User: The target is endonuclease YncB, a thermonuclease family protein from Hyphomicrobiales. The site is a helix and its neighboring loops, and the binder is a 77-residue minibinder.

Target sequence: MTATRFALSLVFVLTAFPVAAADPDSLTICSGPNRAERKVTCLVDGDTGWERGVKWRLEGVDTPEYAAHAECPEEPEKAAQSTMRMLELMQGGYKIEWLGEKGGAGRDLVRIWLSDGRDAGQVLIEEGFAVQWPHRPRVFCEVHP

Starting binder: SEAEKKLLKALKEAAKSGDGLKLSEEERELLAEALAEKYKRIAVAHILHLVESGMSTEKAIKVFLKLYKPMIKRRKQ

Co-folded model of the target and the binder:
């Protein structure tokens, strides 16, 4: 006489919780603290972001750095260019491939696939907004004679 | 953040009247558009990063708008 609760399980299966994927068109730049706790989905820069509170990092791709990590005065503007381009690419639709590895600072290594099947990191490299890692120092800095 | 709030206030004044910055009419209009739409967080974040990297506010606004204008054109087709 204890089997009368099977109907609740069927309702759960029939109403399977579709986790509404975040609308990629609404993807924006990260702001504020406690991102894991707030379960944010946002872009930090061209090679780093958050997906539902999980911090990710593009595997094998490096983009220019802002401020304290910049190696030359022109690098922050290039960082803005790569960040805006990556944001635009991802806003067109994306899927994250989680590689099952961690990089520096405990970030999950990923590849990001665009809706047209292209690898977002390779697109950034082809368009001149990123480089393959490893690379020479000051790779985003002008070479002066 | 407090730096973001301060910057947003300054950007609104710049879009409205230039706030002593040398912005063209087109630049002021583009800035106002960015601040009024879904791109406000994007605008504030980019401009703040550039300012914190040592760029003047006027220059940071111009850099952002040069990136913003073609992006919006592509989105509109």
């Amino acid at each position: 006489m204890t089997a009368t609760r099977f109907a609740l399980s069927l309702v759960f299966v029939l109403t399977a919780f579709p986790v509404a994927a975040a609308d990629p068109d609404s993807l924006t730049i990260c702001s504020g603290p406690n991102r894991a706790e707030r379960k944010v989905t946002c872009l930090v820069d061209g090679d780093t972001g958050w997906e539902r509170g999980v911090k990710w990092r593009l595997e094998g791709v490096d983009t220019p750095e802002y401020a304290a990590h910049a190696e030359c005065p022109e690098e922050p503007e290039k960082a803005a260019q790569s960040t805006m381009r990556m944001l635009e690419l991802m806003q067109g639709g994306y899927k994250i491939e989680w590689l099952g590895e961690k990089g520096g600072a405990g970030r999950d290594l990923v590849r990001i696939w665009l809706s047209d099947g292209r690898d977002a990191g390779q697109v950034l490299i082809e368009e001149g907004f990123a480089v393959q890692w490893p690379h020479r120092p000051r790779v985003f800095c002008e070479v002066h004679p | 953040s407090e730096a973001e709030k301060k910057l947003l206030k300054a950007l609104k004044e710049a879009a409205k009247s230039g706030d002593g910055l040398k912005l063209s009419e087109e630049e002021r209009e583009l800035l106002a558009e960015a601040l009024a739409e879904k791109y406000k967080r994007i605008a504030v974040a980019h401009i703040l990063h550039l300012v914190e990297s040592g760029m003047s506010t006027e220059k940071a606004i111009k850099v952002f708008l040069k990136l913003y204008k073609p992006m919006i054109k592509r989105r509109k087709q």

How do they meet?

Expert: All structures and binding outcomes here are computed, not measured. The binder mainly uses its third and fourth helices. Its Ile42, His46, Phe64, Leu67 and Met71 surround Met84 on the target helix, while its His49 meets target Tyr66. At the edge, binder Lys38 and Arg75 form salt bridges with target Asp25, and binder Arg74 pairs with target Glu88.

User: Tell me what mutating binder His46 to Phe does to affinity for the target.

Expert: It raises predicted affinity greatly, and this variant becomes the running best. On helix 3, the histidine lies against target Ile29, Ala80 and Met84. Phenylalanine keeps those neighbors and adds Thr83, although binder Ile42 loses touch with target Met84. This largely nonpolar patch probably prefers a hydrocarbon ring to one whose nitrogens need hydrogen-bond partners.

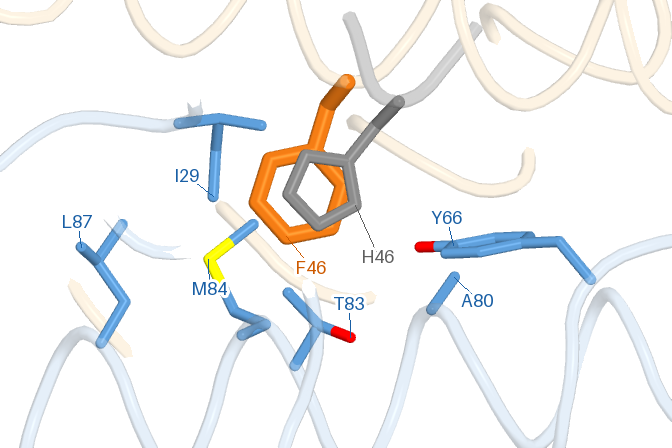
His46 to Phe, with the old side chain gray, the new one orange, and target residues including Ile29, Ala80, Thr83 and Met84 blue. Only one of the repeated predictions is pictured each time, with dashes for its possible hydrogen bonds; a bond that most other predictions lack is treated as absent in the text.

User: Describe how a variant with Ile42 to Phe, Phe46 to His and His49 to Arg binds compared with the running best.

Expert: It is predicted to bind far more weakly, so the mutations are dropped. Beforehand, these helix 3 residues cover a strip from target Thr28 and Leu87, past Met84, to Tyr66. The variant cannot be placed reliably on the target. Undoing the Phe46 gain probably contributes, but this round cannot divide the blame.

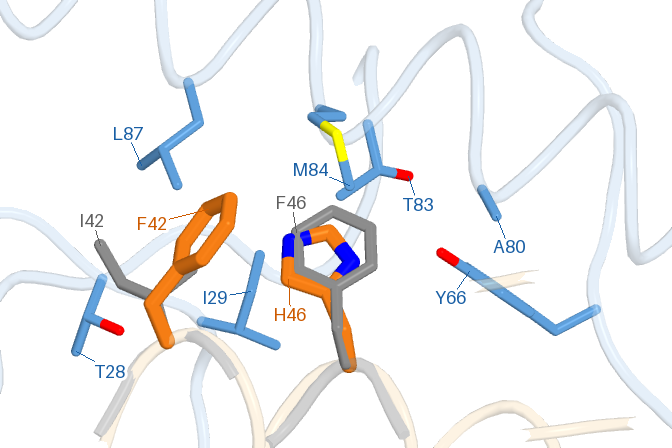
Phe46 to His and Ile42 to Phe, with target Thr28, Ile29, Met84 and Leu87.

User: Relative to the running best, is the Arg75 to Leu variant a tighter or a looser binder?

Expert: Much looser, by prediction, so Arg75 stays. Leucine at this helix 4 position gives up the salt bridge to target Asp25 and only grazes target Glu88. Binder Lys38 also loses its bridge to Asp25, and binder Leu50 parts from target Ala80. Losing those charge pairs together may be what costs this design so much.

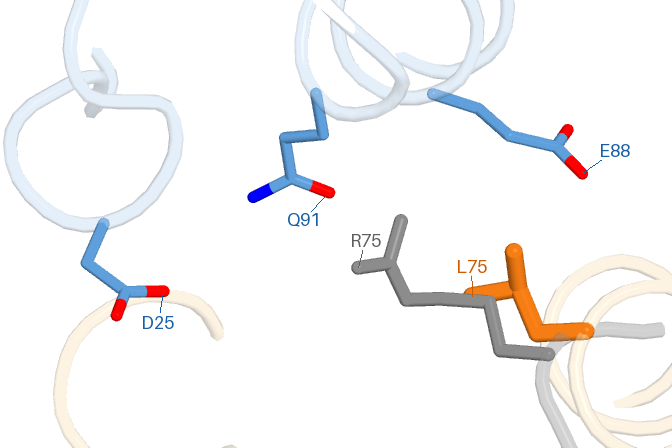
Arg75 to Leu, with target Asp25, Glu88 and Gln91.

User: What's the binding verdict on Leu67 to Ala?

Expert: Favorable: stronger predicted binding, and the mutation joins Phe46 in the running best. From helix 4, alanine touches target Ala80, Gln81 and Met84, just as leucine does. Elsewhere, binder Arg41 gains a hydrogen bond to the target's Ser26 backbone and binder His49 reaches target Ile29, while binder Glu4, Lys38 and Ile42 give up contacts. The smaller side chain may let the helices settle more comfortably against the target.

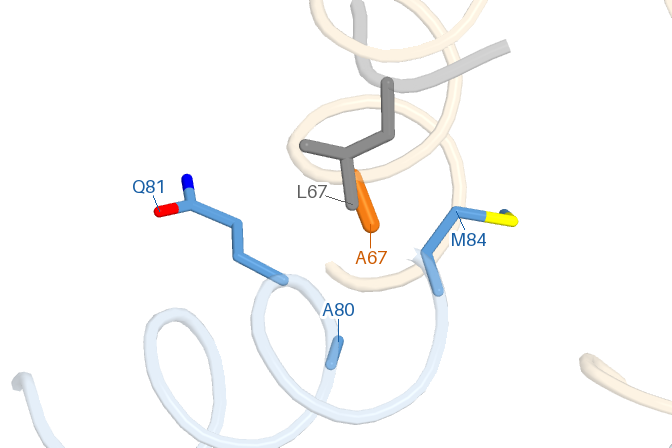
Leu67 to Ala, with target Ala80, Gln81 and Met84.

User: Is binding worse or better with Ile42 to Val?

Expert: Neither; computed binding is about the same, and the running best keeps Ile42. Both side chains reach from helix 3 to target Leu87. Binder Arg41 shifts its hydrogen bond from the backbone of target Ser26 to that of Asp25. Valine, also branched and nonpolar, seems able to do the same job with one carbon fewer.

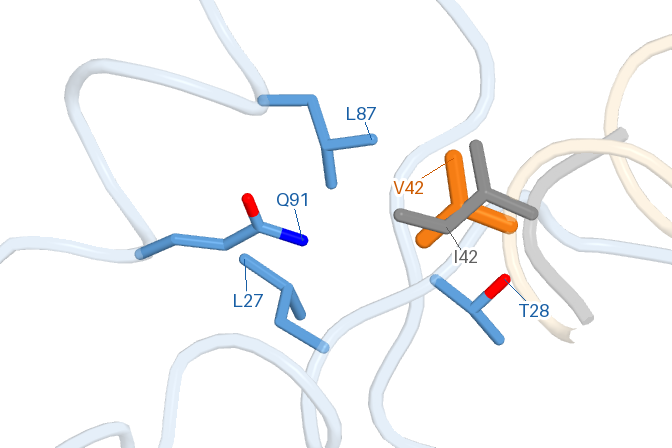
Ile42 to Val, with target Leu27, Thr28, Leu87 and Gln91.

User: Tell me what Leu50 to Lys does to affinity.

Expert: It lowers predicted affinity sharply and is discarded. Leu50, on helix 3, rests against the ring of target Tyr66. With lysine, no dependable bound arrangement emerges, so its contacts are unknown. A plausible cause is the cost of stripping water from a charged group at a nonpolar contact.

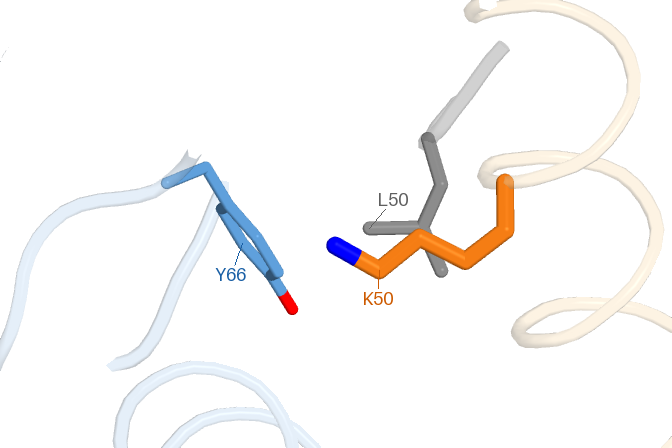
Leu50 to Lys, with target Tyr66.

User: Describe how the Ala45 to Lys variant binds compared with the running best.

Expert: It is expected to bind more weakly, so Ala45 remains. This helix 3 alanine only brushes target Thr28 and Ile29. Lysine lies along Thr28 and hydrogen-bonds to target Ser31, while binder Arg41 loses its close fit against target Ser26. The contacts do not readily explain the decline, though immobilizing a long, flexible side chain may cost more than it returns.

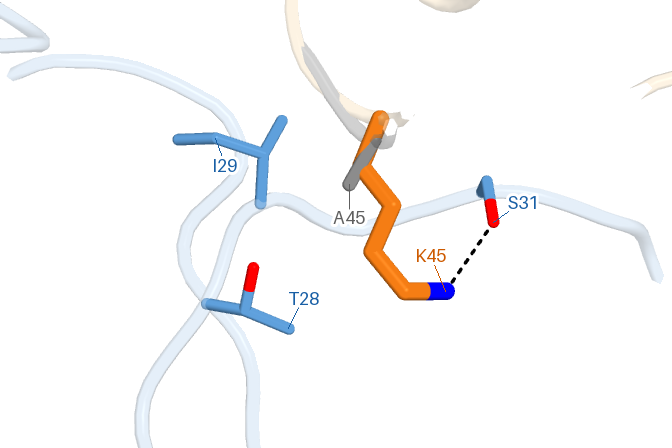
Ala45 to Lys, with target Thr28, Ile29 and Ser31.

User: Is the Phe46 to Asp variant tighter or looser than the running best?

Expert: Far looser in the prediction, and Phe46 is retained. The ring's contacts with target Ile29, Ala80, Thr83 and Met84 give way to a complex too uncertain to interpret. Aspartate is short and charged, so it would probably leave this patch unfilled while burying an unpaired charge.

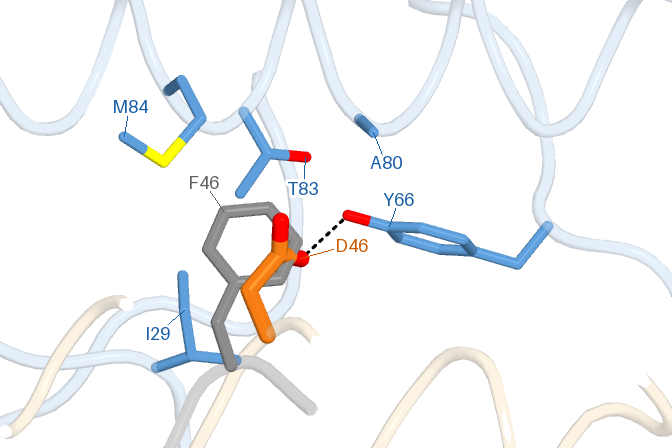
Phe46 to Asp, with target Ile29, Ala80, Thr83 and Met84.

User: What's the verdict on Lys22 to Gly, Ile42 to Ala and Phe46 to His together?

Expert: Unfavorable: much weaker modelled binding, and none is kept. Binder position 22, in a loop, has no lasting target contact either way. Ala42 trades isoleucine's contact with target Leu87 for a hydrogen bond from its own backbone to target Thr28. His46 loses target Ile29 but hydrogen-bonds to target Tyr66. The new polar bonds apparently fail to replace nonpolar contact, consistent with the first round, although no mutation is isolated here.

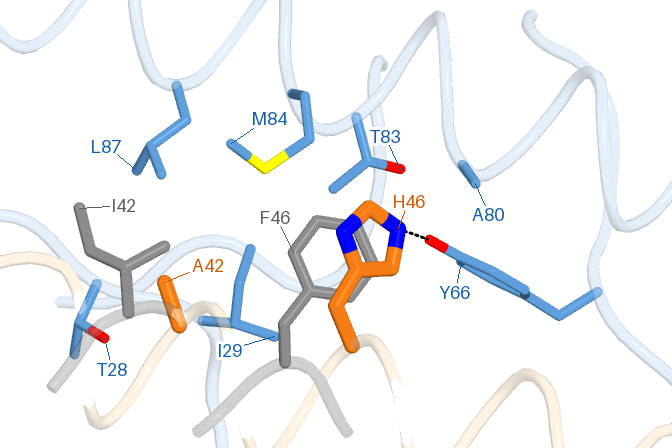
Phe46 to His and Ile42 to Ala, with target Thr28, Ile29, Tyr66 and Leu87.

User: Is binding worse or better with Arg75 to Met?

Expert: Neither; it is predicted to be essentially unchanged, so the running best stands. By now Arg75 hydrogen-bonds to target Gln91 and no longer bridges to target Asp25. Methionine makes no persistent contact, suggesting that the Gln91 bond is worth little. The earlier leucine removes a salt bridge in a different background, which may explain the contrast.

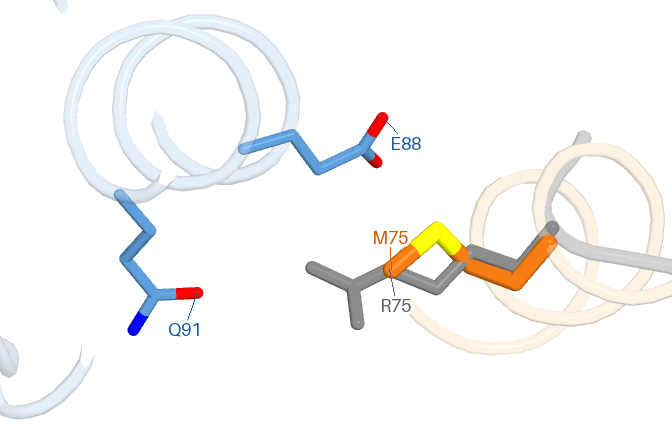
Arg75 to Met, with target Glu88 and Gln91.

User: Tell me what Glu52 to Leu does to affinity.

Expert: It lowers computed affinity, so Glu52 stays. From helix 3, the glutamate sits against target Ser31 and hydrogen-bonds to the backbone of target Gly32. Leucine holds neither contact, and binder His49 also loses a hydrogen bond to the target's Val44 backbone. The loop around Gly32 seems to want an acceptor, which leucine's side chain lacks.

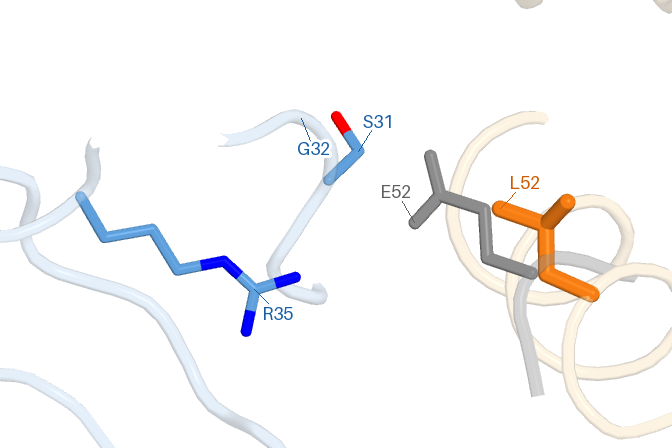
Glu52 to Leu, with target Ser31, Gly32 and Arg35.

User: Describe how a variant with Ala45 to Phe, Lys59 to His and Arg75 to Gln compares with the running best.

Expert: It binds more weakly in the prediction and is set aside. Phe45 spreads over target Thr28, Ile29 and Ser31. On helix 4, His59 loses lysine's faint contact with target Glu77, and Gln75 bonds to target Glu88 instead of Gln91. Meanwhile, binder Arg41 lets go of target Ser26, and binder His49 of target Ile29. Bulk at position 45 might disturb that loop, but the effects cannot be separated.

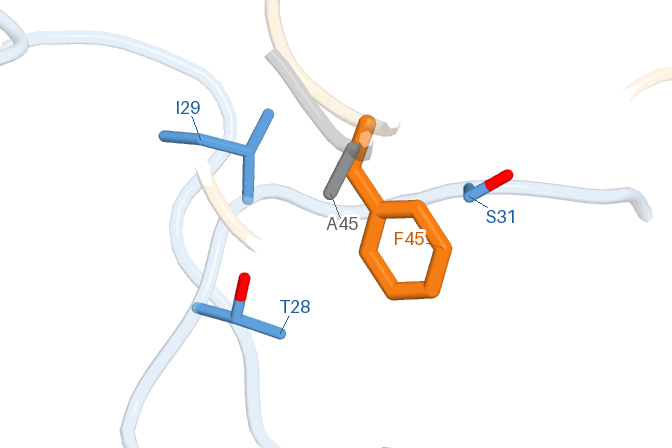
Ala45 to Phe, with target Thr28, Ile29 and Ser31.

User: Relative to the running best, is His49 to Trp tighter or looser?

Expert: Much looser, as modelled, so His49 is kept. The histidine nestles among target Ile29, Val44 and Tyr66 and hydrogen-bonds to the backbones of target Cys30 and Val44. Tryptophan touches target Ile29, Tyr66 and Thr83 but makes neither bond. Histidine's compact ring can both donate and accept a hydrogen bond, which probably suits this spot better than added surface.

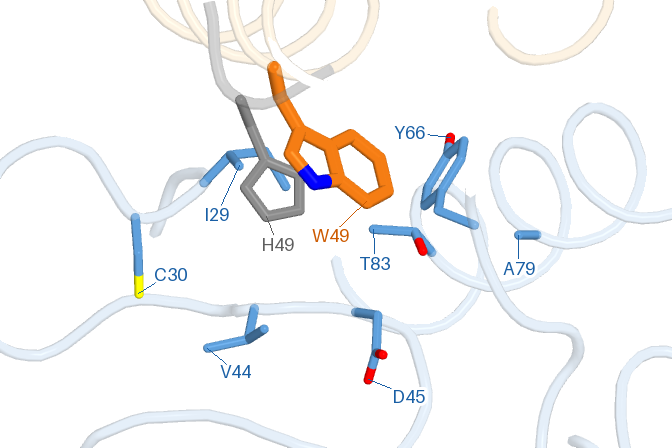
His49 to Trp, with target Ile29, Cys30, Val44, Tyr66 and Thr83.

User: What's the binding verdict on Arg74 to Tyr?

Expert: Unfavorable: far weaker predicted binding, leaving the running best unchanged. Arg74, on helix 4, forms a salt bridge with target Glu88 and lies against target Arg85 despite their like charges. Tyrosine finds no stable partner, and binder His49 loses its bond to target Val44. The attraction to Glu88 appears to outweigh the nearby repulsion.

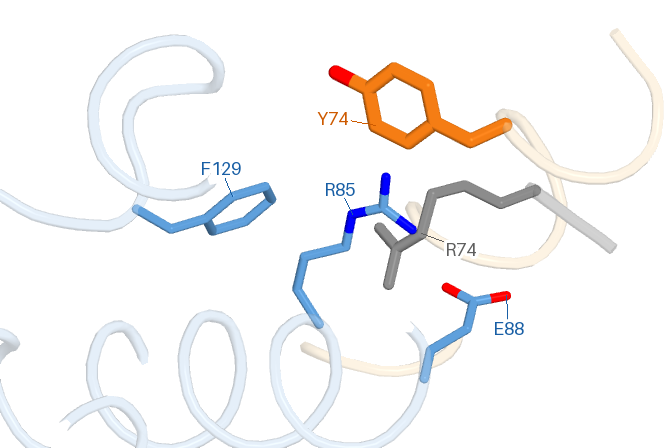
Arg74 to Tyr, with target Arg85, Glu88 and Phe129.

User: Is binding worse or better with Glu4 to Asp, Ala45 to Gly and Glu52 to Asp?

Expert: Worse, by prediction, and none carries forward. Asp4, on helix 1, loses a glancing contact with target Ser31, and Gly45 only skims target Ile29. Asp52 keeps glutamate's charge but loses target Ser31 and Gly32, suggesting that reach matters. Glycine may also loosen helix 3, so the cause remains uncertain.

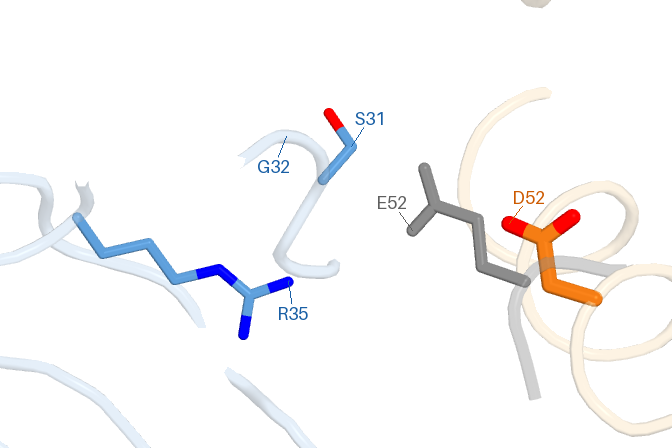
Glu52 to Asp, with target Ser31, Gly32 and Arg35.

User: Tell me what Met55 to Phe, Val63 to Ile and Arg75 to Lys do to affinity.

Expert: They raise predicted affinity, and all enter the running best. In a binder loop, Met55 only grazes target Tyr66 and Pro76, whereas phenylalanine settles against both and against target Ala67. On helix 4, Ile63 keeps valine's contact with target Glu77 and adds Pro76. Lys75 gives up the bond to target Gln91. Elsewhere, binder Ile42 regains target Thr28, and binder Lys66 loses a salt bridge to Glu77. Fuller nonpolar coverage around Pro76 is a plausible explanation, but no single mutation can be credited.

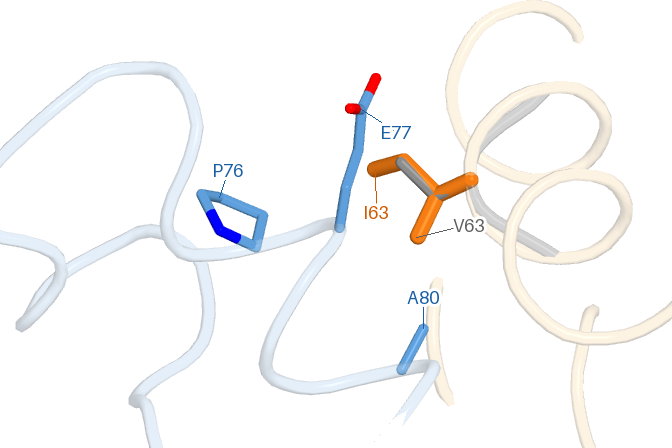
Val63 to Ile, with target Pro76, Glu77 and Ala80.

User: Which design is best overall?

Expert: The one carrying His46 to Phe, Met55 to Phe, Val63 to Ile, Leu67 to Ala and Arg75 to Lys. It is predicted to bind far better than the start, with a confidently modelled interface.

Final binder: SEAEKKLLKALKEAAKSGDGLKLSEEERELLAEALAEKYKRIAVAFILHLVESGFSTEKAIKIFLKAYKPMIKRKKQ

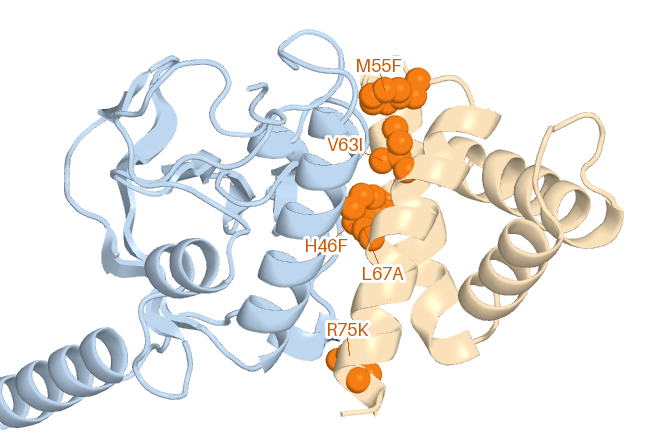
The whole final complex, with the target pale blue, the binder pale orange and side chains that differ from the start as orange spheres.

User: What does this target want from a binder?

Expert: The predictions favor a nonpolar center: binder Phe46 against target Ile29, Ala80, Thr83 and Met84, binder Leu50 against target Tyr66, and isoleucine or valine at binder position 42 beside target Leu87. Alanine is preferred to leucine at binder position 67. Binder Phe55 and Ile63 cover target Pro76, though they are supported only in combination with Lys75.

Around that center, they favor well-placed polar groups: binder His49 for the target's Cys30 and Val44 backbones, binder Glu52 for its Gly32 backbone, and binder Arg74 for its Glu88. Binder position 75 seems tolerant once it no longer pairs with target Asp25.

On the binder, they argue against burying charge at 46 or 50, enlarging Ala45, and exchanging the polar side chains at 49, 52 or 74 for greasier ones.